Mutating an antibody Fv against a cupin barrel protein

The target is a Cupin 2 conserved barrel domain-containing protein from Pseudomonadota.

Target sequence: MTMRIHVHAELAGDYDLRDLDTFRLDGAHEIKTGIVRIAKGTRSPAAGLRALADHEIGYVVSGKVRVETEAGVLDVSCGDTLIASPDIPHATTALEDTVIFFALAIRCKVE

Starting heavy chain (HC) and light chain (LC), each numbered sequentially: VH: QVQLQQSGTELVMPGASVKMSCKASGYNVTKYFMHWVKQRPGQGLEWIGSIFFRFREASHNEKFKGKATLTVDESSSTAYMQLSSLTSEDSAVYFCSRLVAGPYGKDYWGQGTSVTVSS VL: DIVLTQSPAILSVSPGERVSFSCRASQNIGDFLHWYQQRTNESPRLIIKYANTLESGIPSRFSGSGSGTDFTLSINSVESEDIADYYCQQNWNEPRTFGGGTKLELK

Predicted starting complex, target first:
Amino acid sequence: MTMRIHVHAELAGDYDLRDLDTFRLDGAHEIKTGIVRIAKGTRSPAAGLRALADHEIGYVVSGKVRVETEAGVLDVSCGDTLIASPDIPHATTALEDTVIFFALAIRCKVE
Amino acid sequence: QVQLQQSGTELVMPGASVKMSCKASGYNVTKYFMHWVKQRPGQGLEWIGSIFFRFREASHNEKFKGKATLTVDESSSTAYMQLSSLTSEDSAVYFCSRLVAGPYGKDYWGQGTSVTVSS
Amino acid sequence: DIVLTQSPAILSVSPGERVSFSCRASQNIGDFLHWYQQRTNESPRLIIKYANTLESGIPSRFSGSGSGTDFTLSINSVESEDIADYYCQQNWNEPRTFGGGTKLELK
Repeated sequence: MTMRIHVHAELAGDYDLRDLDTFRLDGAHEIKTGIVRIAKGTRSPAAGLRALADHEIGYVVSGKVRVETEAGVLDVSCGDTLIASPDIPHATTALEDTVIFFALAIRCKVE
Repeated sequence: QVQLQQSGTELVMPGASVKMSCKASGYNVTKYFMHWVKQRPGQGLEWIGSIFFRFREASHNEKFKGKATLTVDESSSTAYMQLSSLTSEDSAVYFCSRLVAGPYGKDYWGQGTSVTVSS
Repeated sequence: DIVLTQSPAILSVSPGERVSFSCRASQNIGDFLHWYQQRTNESPRLIIKYANTLESGIPSRFSGSGSGTDFTLSINSVESEDIADYYCQQNWNEPRTFGGGTKLELK
């Protein structure tokens, strides 16, 4: 049994994404966790919309983002949690300097 | 100190290509976009596109898709822009810039690279 | 694309006068509007970011106001070093766009 602490790290720049941990679950699934800083006015992806193959959970630690989807636009503020199903195209634009903790549920790859 | 040093003046033939460079120093390039801006003589400013060093992801103004190709070399902290199929419309000064993104970010510009397309 | 319309094209003023530069956006862009100064044969430099925030190192005679679609850059008391072209720029949506510019001249 192991506990790990990712101590507060200085996040800077336009876009600063840090991987924290990846761990395997029973049933051959993985969880990838990370933290990202997005400066006000910065968009990810830079152009278009991007869909991930994984379930995504994002918690807004501070700031505010605008999420664009094919269905429309929504704002996600500090304290909110965004949950995206696989293959949903979206883009995120920071309306304020923003920090997000995220987790990706990665499906098992056979082979 | 942050500096963006651009390559020198280019005189080129119509139909040719040119590749210019922008060397960044004084900051960690992997956390920032590099932007490219065009200015024709006596005219205003036009955004060409941007590229994120770490992921090498570029975004282009649609007007410049196919005209400009943005690349980076992280190990040398250098951004590149290649212009293809040159015409007289491409004669301009081209700036690289770390444009403002947040309320606390600072803005930095290279000195510009002049391109002249001869007839 | 978001169009930024600057007016007037040319401002001619005497030293010490107050001047205002106008920038109008084709859609609501919140406060995602920045002002740049470009002196002859120089690179542009940021003077106002996010509509009303003065960039460090820029004299306090410069100020910005507005939000949404109508934005104003002001110089309280014009000095000879302020002779330049002035551009607004938005980063609400890509492509980032610039206004057509306003030239400031001294009489």

All structures and binding effects described here are computed predictions, not measurements.

The first mutant has proline in place of HC Lys31 and isoleucine in place of HC Tyr104, and it is predicted to bind more weakly than the starting design. Proline keeps the backbone hydrogen bonds to target Asp14 and Tyr15 but cannot replace the lysine's salt bridge to target Asp16. Neighboring HC Tyr32 also loses its packing against target Asp14. HC Tyr104 only grazes the target, so position 31 is the likelier cause, although the mutations are not tested separately.

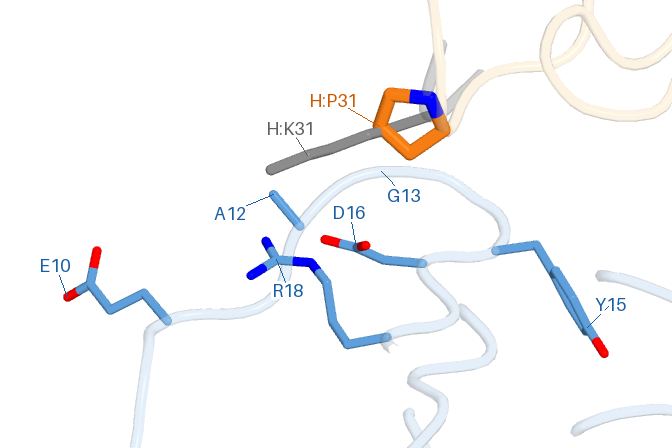
Proline (new, orange) in place of HC Lys31 (old, gray), with target residues including Gly13, Tyr15 and Asp16 in blue. Here and below, any dashes link polar atoms that lie close in one sampled model; the text goes by what most predictions agree on, which may be fewer bonds.

Lysine in place of HC Pro103 is favored by the calculation. In this third heavy-chain binding loop, proline rests against target Lys40, whereas lysine makes a backbone hydrogen bond with target Asp97. The new bond may explain the gain, perhaps helped by a more flexible loop and a positive charge near an acidic residue. This mutant becomes the parent sequence, against which later mutants are judged until one improves on it.

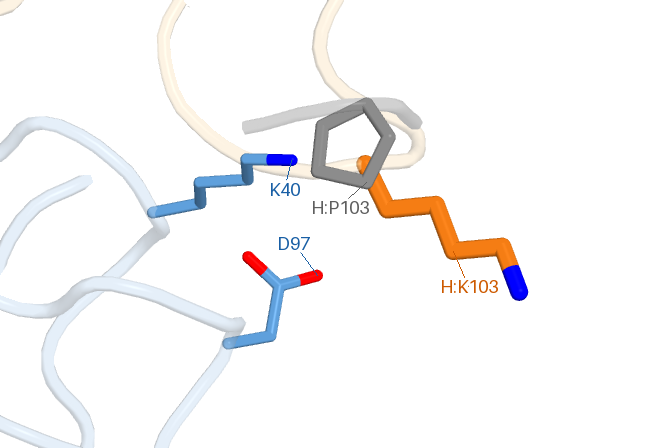
Lysine in place of HC Pro103, with target Lys40 and Asp97.

With aspartate in place of HC Gly102, the antibody is predicted to bind far more weakly. Glycine's backbone hydrogen-bonds to the backbone of target Lys40. Aspartate trades that bond for a salt bridge to target Arg37 and contact with Ala39, but brings its negative charge close to target Asp97, whose bond to HC Lys103 disappears. The new salt bridge apparently cannot pay for the repulsion and the lost backbone bonds.

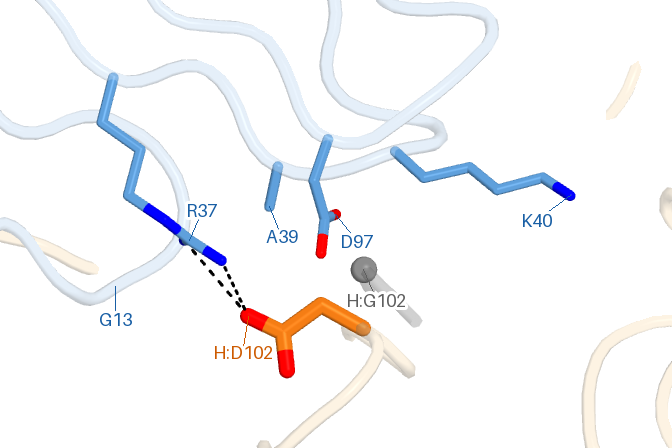
Aspartate in place of HC Gly102, with target Arg37, Ala39, Lys40 and Asp97.

Leucines in place of HC Phe52 and HC Phe55 are disfavored by the calculation. Both phenylalanines, in the second heavy-chain loop, lie against target Tyr15, and so do both leucines. The contacts alone therefore do not explain the loss, though flat aromatic rings may fit a tyrosine better than smaller, branched side chains do.

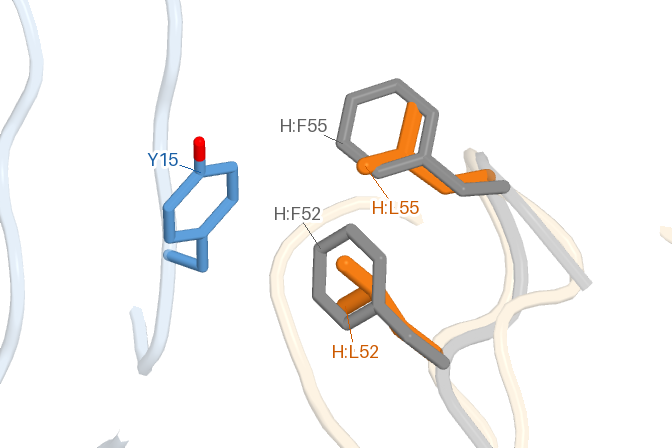
Leucines in place of HC Phe52 and Phe55, beside target Tyr15.

Methionine in place of HC Phe55, together with leucine in place of HC Gly102, is strongly disfavored. The calculation finds no reliable binding arrangement, so the new contacts are unknown. In the parent sequence, these positions meet target Tyr15 and the backbone of target Lys40. A bulky residue at 102 could obstruct that close approach, but the methionine may also contribute.

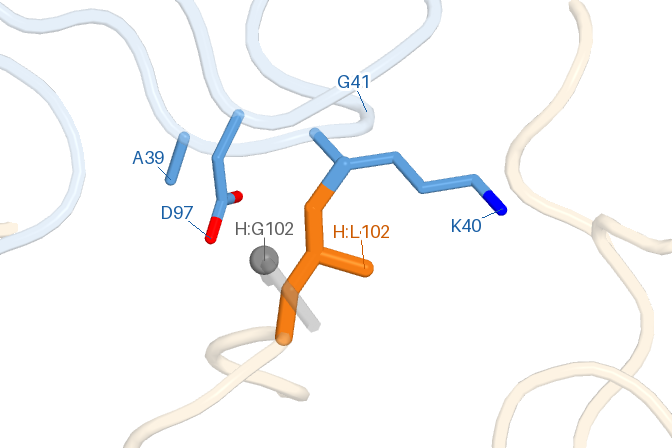
Leucine in place of HC Gly102, with target Ala39, Lys40, Gly41 and Asp97.

A mutant with threonine in place of HC Phe33 and serine in place of HC Gly102 is predicted to bind much more weakly. Again, its placement on the target is uncertain. HC Phe33 normally makes a backbone hydrogen bond to target Asp14 and sits against Asp14 and Ala46. Threonine offers less surface for that packing, and even serine may be too large at 102, but the two effects cannot be separated.

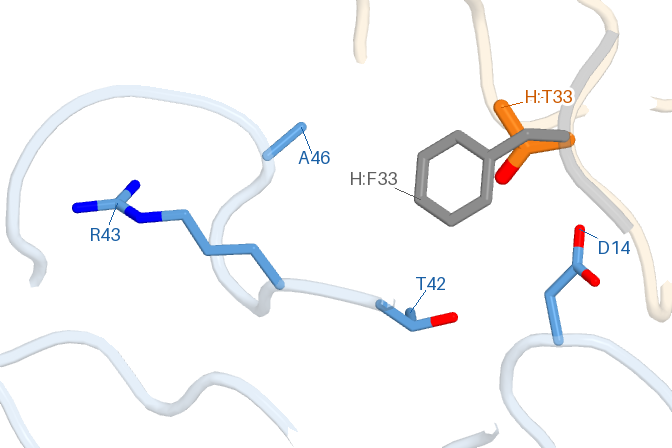
Threonine in place of HC Phe33, overlaid on the parent's pose, with target Asp14, Thr42, Arg43 and Ala46.

Histidine in place of HC Tyr104 and isoleucine in place of LC Glu94 leave predicted binding about the same. Either ring at 104 just brushes target Asp97. At 94, glutamate skims target Ala46, and isoleucine skims both Ala46 and Arg43. Such marginal contacts seem to offer little to gain or lose, and the parent sequence stays.

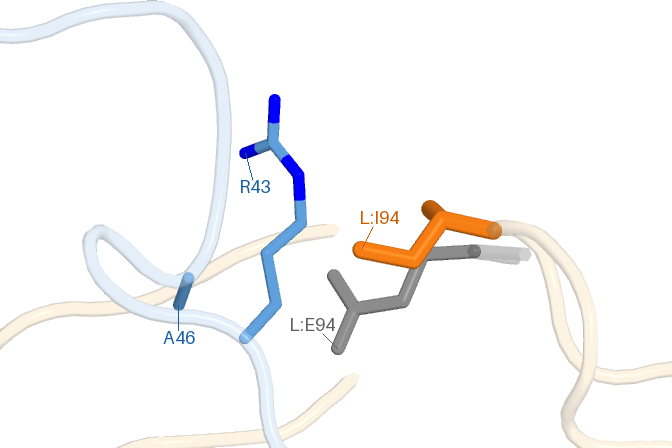
Isoleucine in place of LC Glu94, with target Arg43 and Ala46.

The calculation is essentially indifferent to glycine in place of HC Ser59. Serine rests on target Ala46, while glycine has only glancing contact with Ala46 and Ala47. This small patch of packing appears dispensable, but removing it brings no clear benefit, so the mutant is not adopted.

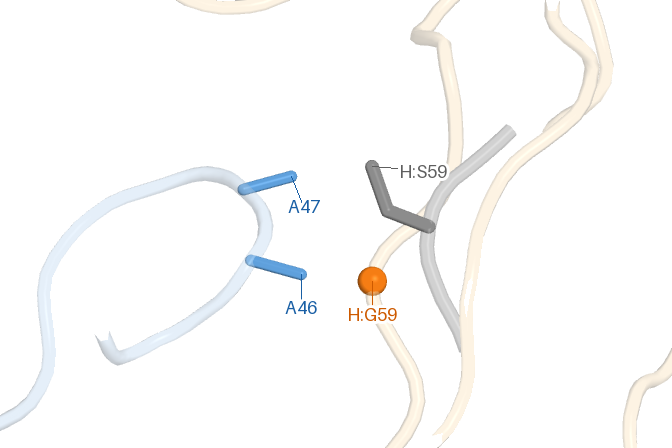
Glycine in place of HC Ser59, with target Ala46 and Ala47.

Tryptophan in place of HC Phe33, paired with phenylalanine in place of HC Tyr104, gives weaker predicted binding. Tryptophan retains the backbone bond to target Asp14 and the packing against Asp14 and Ala46, and position 104 remains peripheral. The contacts offer no explanation, though the larger ring at 33 might fit less comfortably.

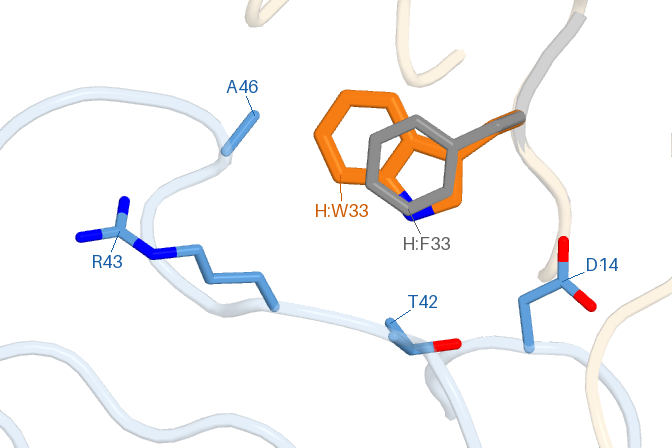
Tryptophan in place of HC Phe33, with target Asp14, Thr42, Arg43 and Ala46.

Threonine in place of HC Ser59 and alanine in place of LC Tyr50 are heavily disfavored by the calculation, which yields no trustworthy complex. In the parent sequence, the serine touches target Ala46, while the tyrosine lies against target Lys40 and hydrogen-bonds to its backbone. Cutting that ring back to a methyl group plausibly removes important support, although crowding by the branched threonine cannot be excluded.

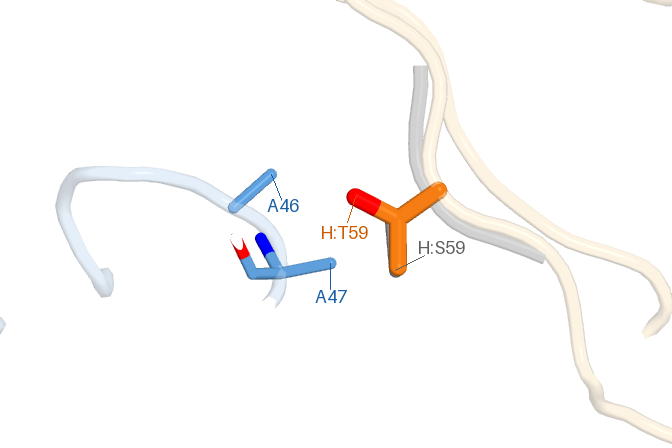
Threonine in place of HC Ser59, overlaid on the parent's pose, with target Ala46 and Ala47.

Leucine in place of LC Glu94 makes no appreciable difference to the prediction and is not kept. Both side chains scarcely reach target Ala46. As with the earlier isoleucine, exchanging a charge for a hydrophobic group probably achieves little because so little surface is buried.

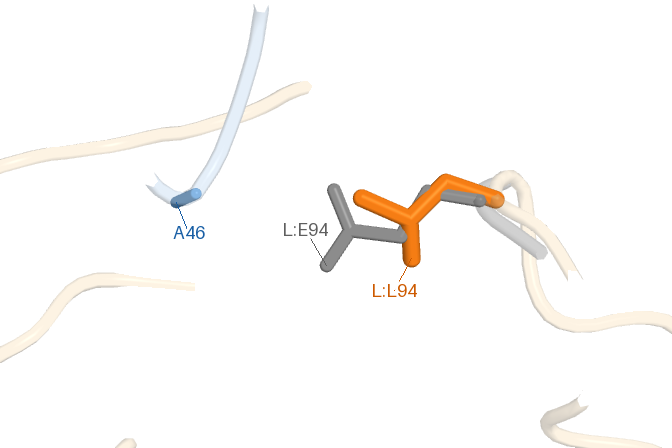
Leucine in place of LC Glu94, beside target Ala46.

With leucine in place of LC Phe32, predicted binding is roughly unchanged. Leucine keeps the contacts with target Lys40 and Gly41 but no longer reaches Leu95. Elsewhere, LC Trp92 loses target Leu95, HC Ser59 loses target Ala46, and the salt bridge from HC Glu57 to target Arg50 disappears. Why these losses cost so little is unclear from the contacts. The parent sequence retains phenylalanine.

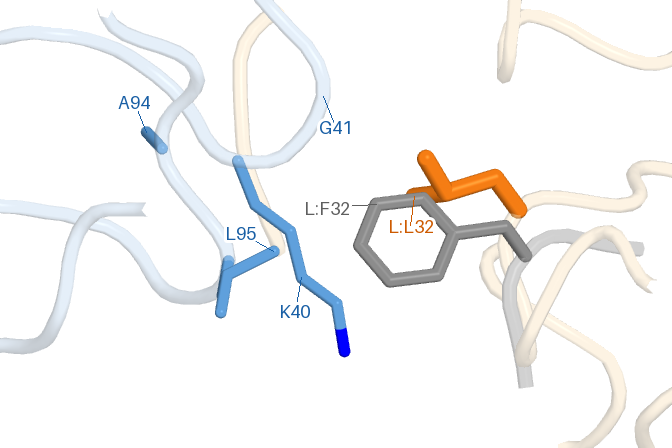
Leucine in place of LC Phe32, with target Lys40, Gly41, Ala94 and Leu95.

A mutant with glycine in place of HC Ser59 and tryptophan in place of LC Tyr50 is predicted to bind more tightly. Glycine again loosens the contact with target Ala46. Tryptophan gives up the tyrosine's hydrogen bond to the backbone of target Lys40 but still lies against that residue. Since the glycine alone is neutral, tryptophan probably supplies the gain, perhaps because its broad, electron-rich ring suits lysine's long, positively tipped side chain. Both mutations enter the parent sequence.

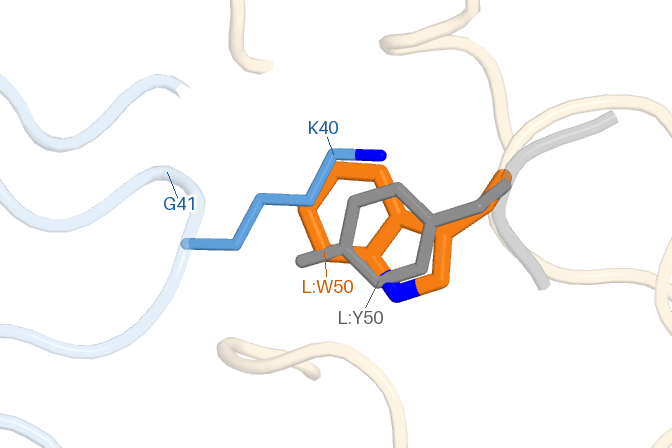
Tryptophan in place of LC Tyr50, with target Lys40 and Gly41.

The next mutant has leucine in place of HC Phe55, isoleucines in place of HC Glu57 and LC Asp31, and aspartate in place of LC Asn93, and the calculation strongly disfavors it. Position 55 loses steady contact with target Tyr15. Position 57 loses its salt bridge to target Arg50, its packing against Pro45 and its hydrogen bond to the Ala46 backbone, while LC Ile31 cannot form a salt bridge with target Lys40. LC Asp93 turns a hydrogen bond with target Arg66 into a salt bridge but sits near the like charge of target Glu68. Stripping acidic partners from basic target residues is a plausible cost, though no single mutation can be blamed.

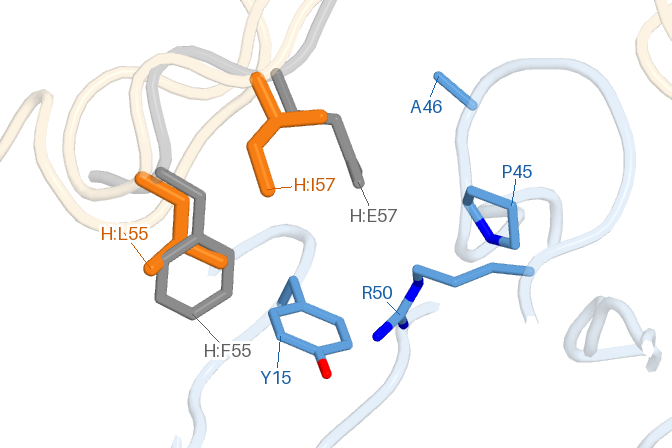
Isoleucine in place of HC Glu57 and leucine in place of HC Phe55, with target Tyr15, Pro45, Ala46 and Arg50.

Another mutant combines lysine in place of HC Thr30, glycine in place of HC Asp107, aspartate in place of LC Gly30 and isoleucine in place of LC Arg96, and it is predicted to bind more tightly. HC position 30 only grazes target Tyr15 before and after, and the others make no lasting target contact in either form. Direct contacts thus do not explain the gain, which might reflect loop shape or longer-range electrostatics. All four mutations join the parent sequence.

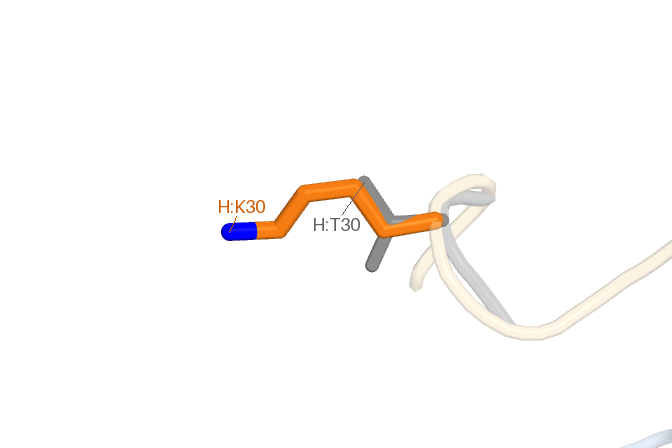
Lysine in place of HC Thr30, with no target residue near enough to show.

Arginine in place of HC Lys31, serine in place of HC Phe33, alanine in place of HC Gly102 and glycine in place of LC Phe32 together give far weaker predicted binding. No dependable complex emerges. The mutant removes the rings that meet target Asp14 and Thr42 on one side and Lys40, Gly41 and Leu95 on the other. It also alters the partner of target Asp16 and adds a side chain at 102. Any of these could contribute, and none is kept.

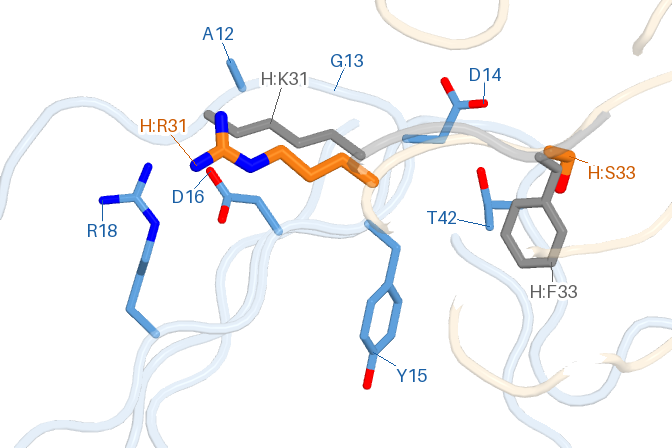
Arginine in place of HC Lys31 and serine in place of HC Phe33, with target Asp14, Tyr15, Asp16 and Thr42.

The best design overall carries HC Lys30, Gly59, Lys103 and Gly107 with LC Asp30, Trp50 and Ile96, and it is predicted to bind far more tightly than the starting design.

Final sequences: VH: QVQLQQSGTELVMPGASVKMSCKASGYNVKKYFMHWVKQRPGQGLEWIGSIFFRFREAGHNEKFKGKATLTVDESSSTAYMQLSSLTSEDSAVYFCSRLVAGKYGKGYWGQGTSVTVSS VL: DIVLTQSPAILSVSPGERVSFSCRASQNIDDFLHWYQQRTNESPRLIIKWANTLESGIPSRFSGSGSGTDFTLSINSVESEDIADYYCQQNWNEPITFGGGTKLELK

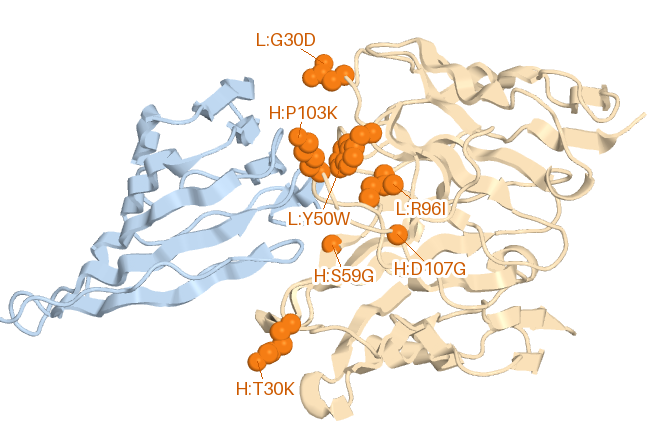
The final complex, with the target in pale blue, the antibody in pale orange and side chains that differ from the start as orange spheres.

The predictions favor a binder that holds both the target stretch from Gly13 to Leu17 and the region around target Lys40. Along the first, HC Lys31 supplies backbone hydrogen bonds and a positive charge for target Asp16, HC Tyr32 and Phe33 cover target Asp14, and HC Arg54 bonds to the backbone of target Leu17. Aromatic rings at HC 52 and 55 are preferred to a pair of leucines against target Tyr15.

Around target Lys40, the favored arrangement is glycine at HC 102 for a close backbone approach, tryptophan at LC 50, a hydrophobic residue at LC 32 and an acid at LC 31. Lysine is preferred to proline at HC 103, beside target Asp97. Farther out, HC Glu57 pairs with target Arg50, and LC Trp92 and Asn93 bond to target Arg66.

The predictions argue against a side chain at HC 102, especially an acidic one near target Asp97. Less certainly, since the evidence comes from combined mutations, they discourage resizing HC Phe33, shrinking LC 50 or making the salt-bridging acids hydrophobic. HC 59, HC 104 and LC 94 tolerate some change, and positions without direct contacts may still offer gains.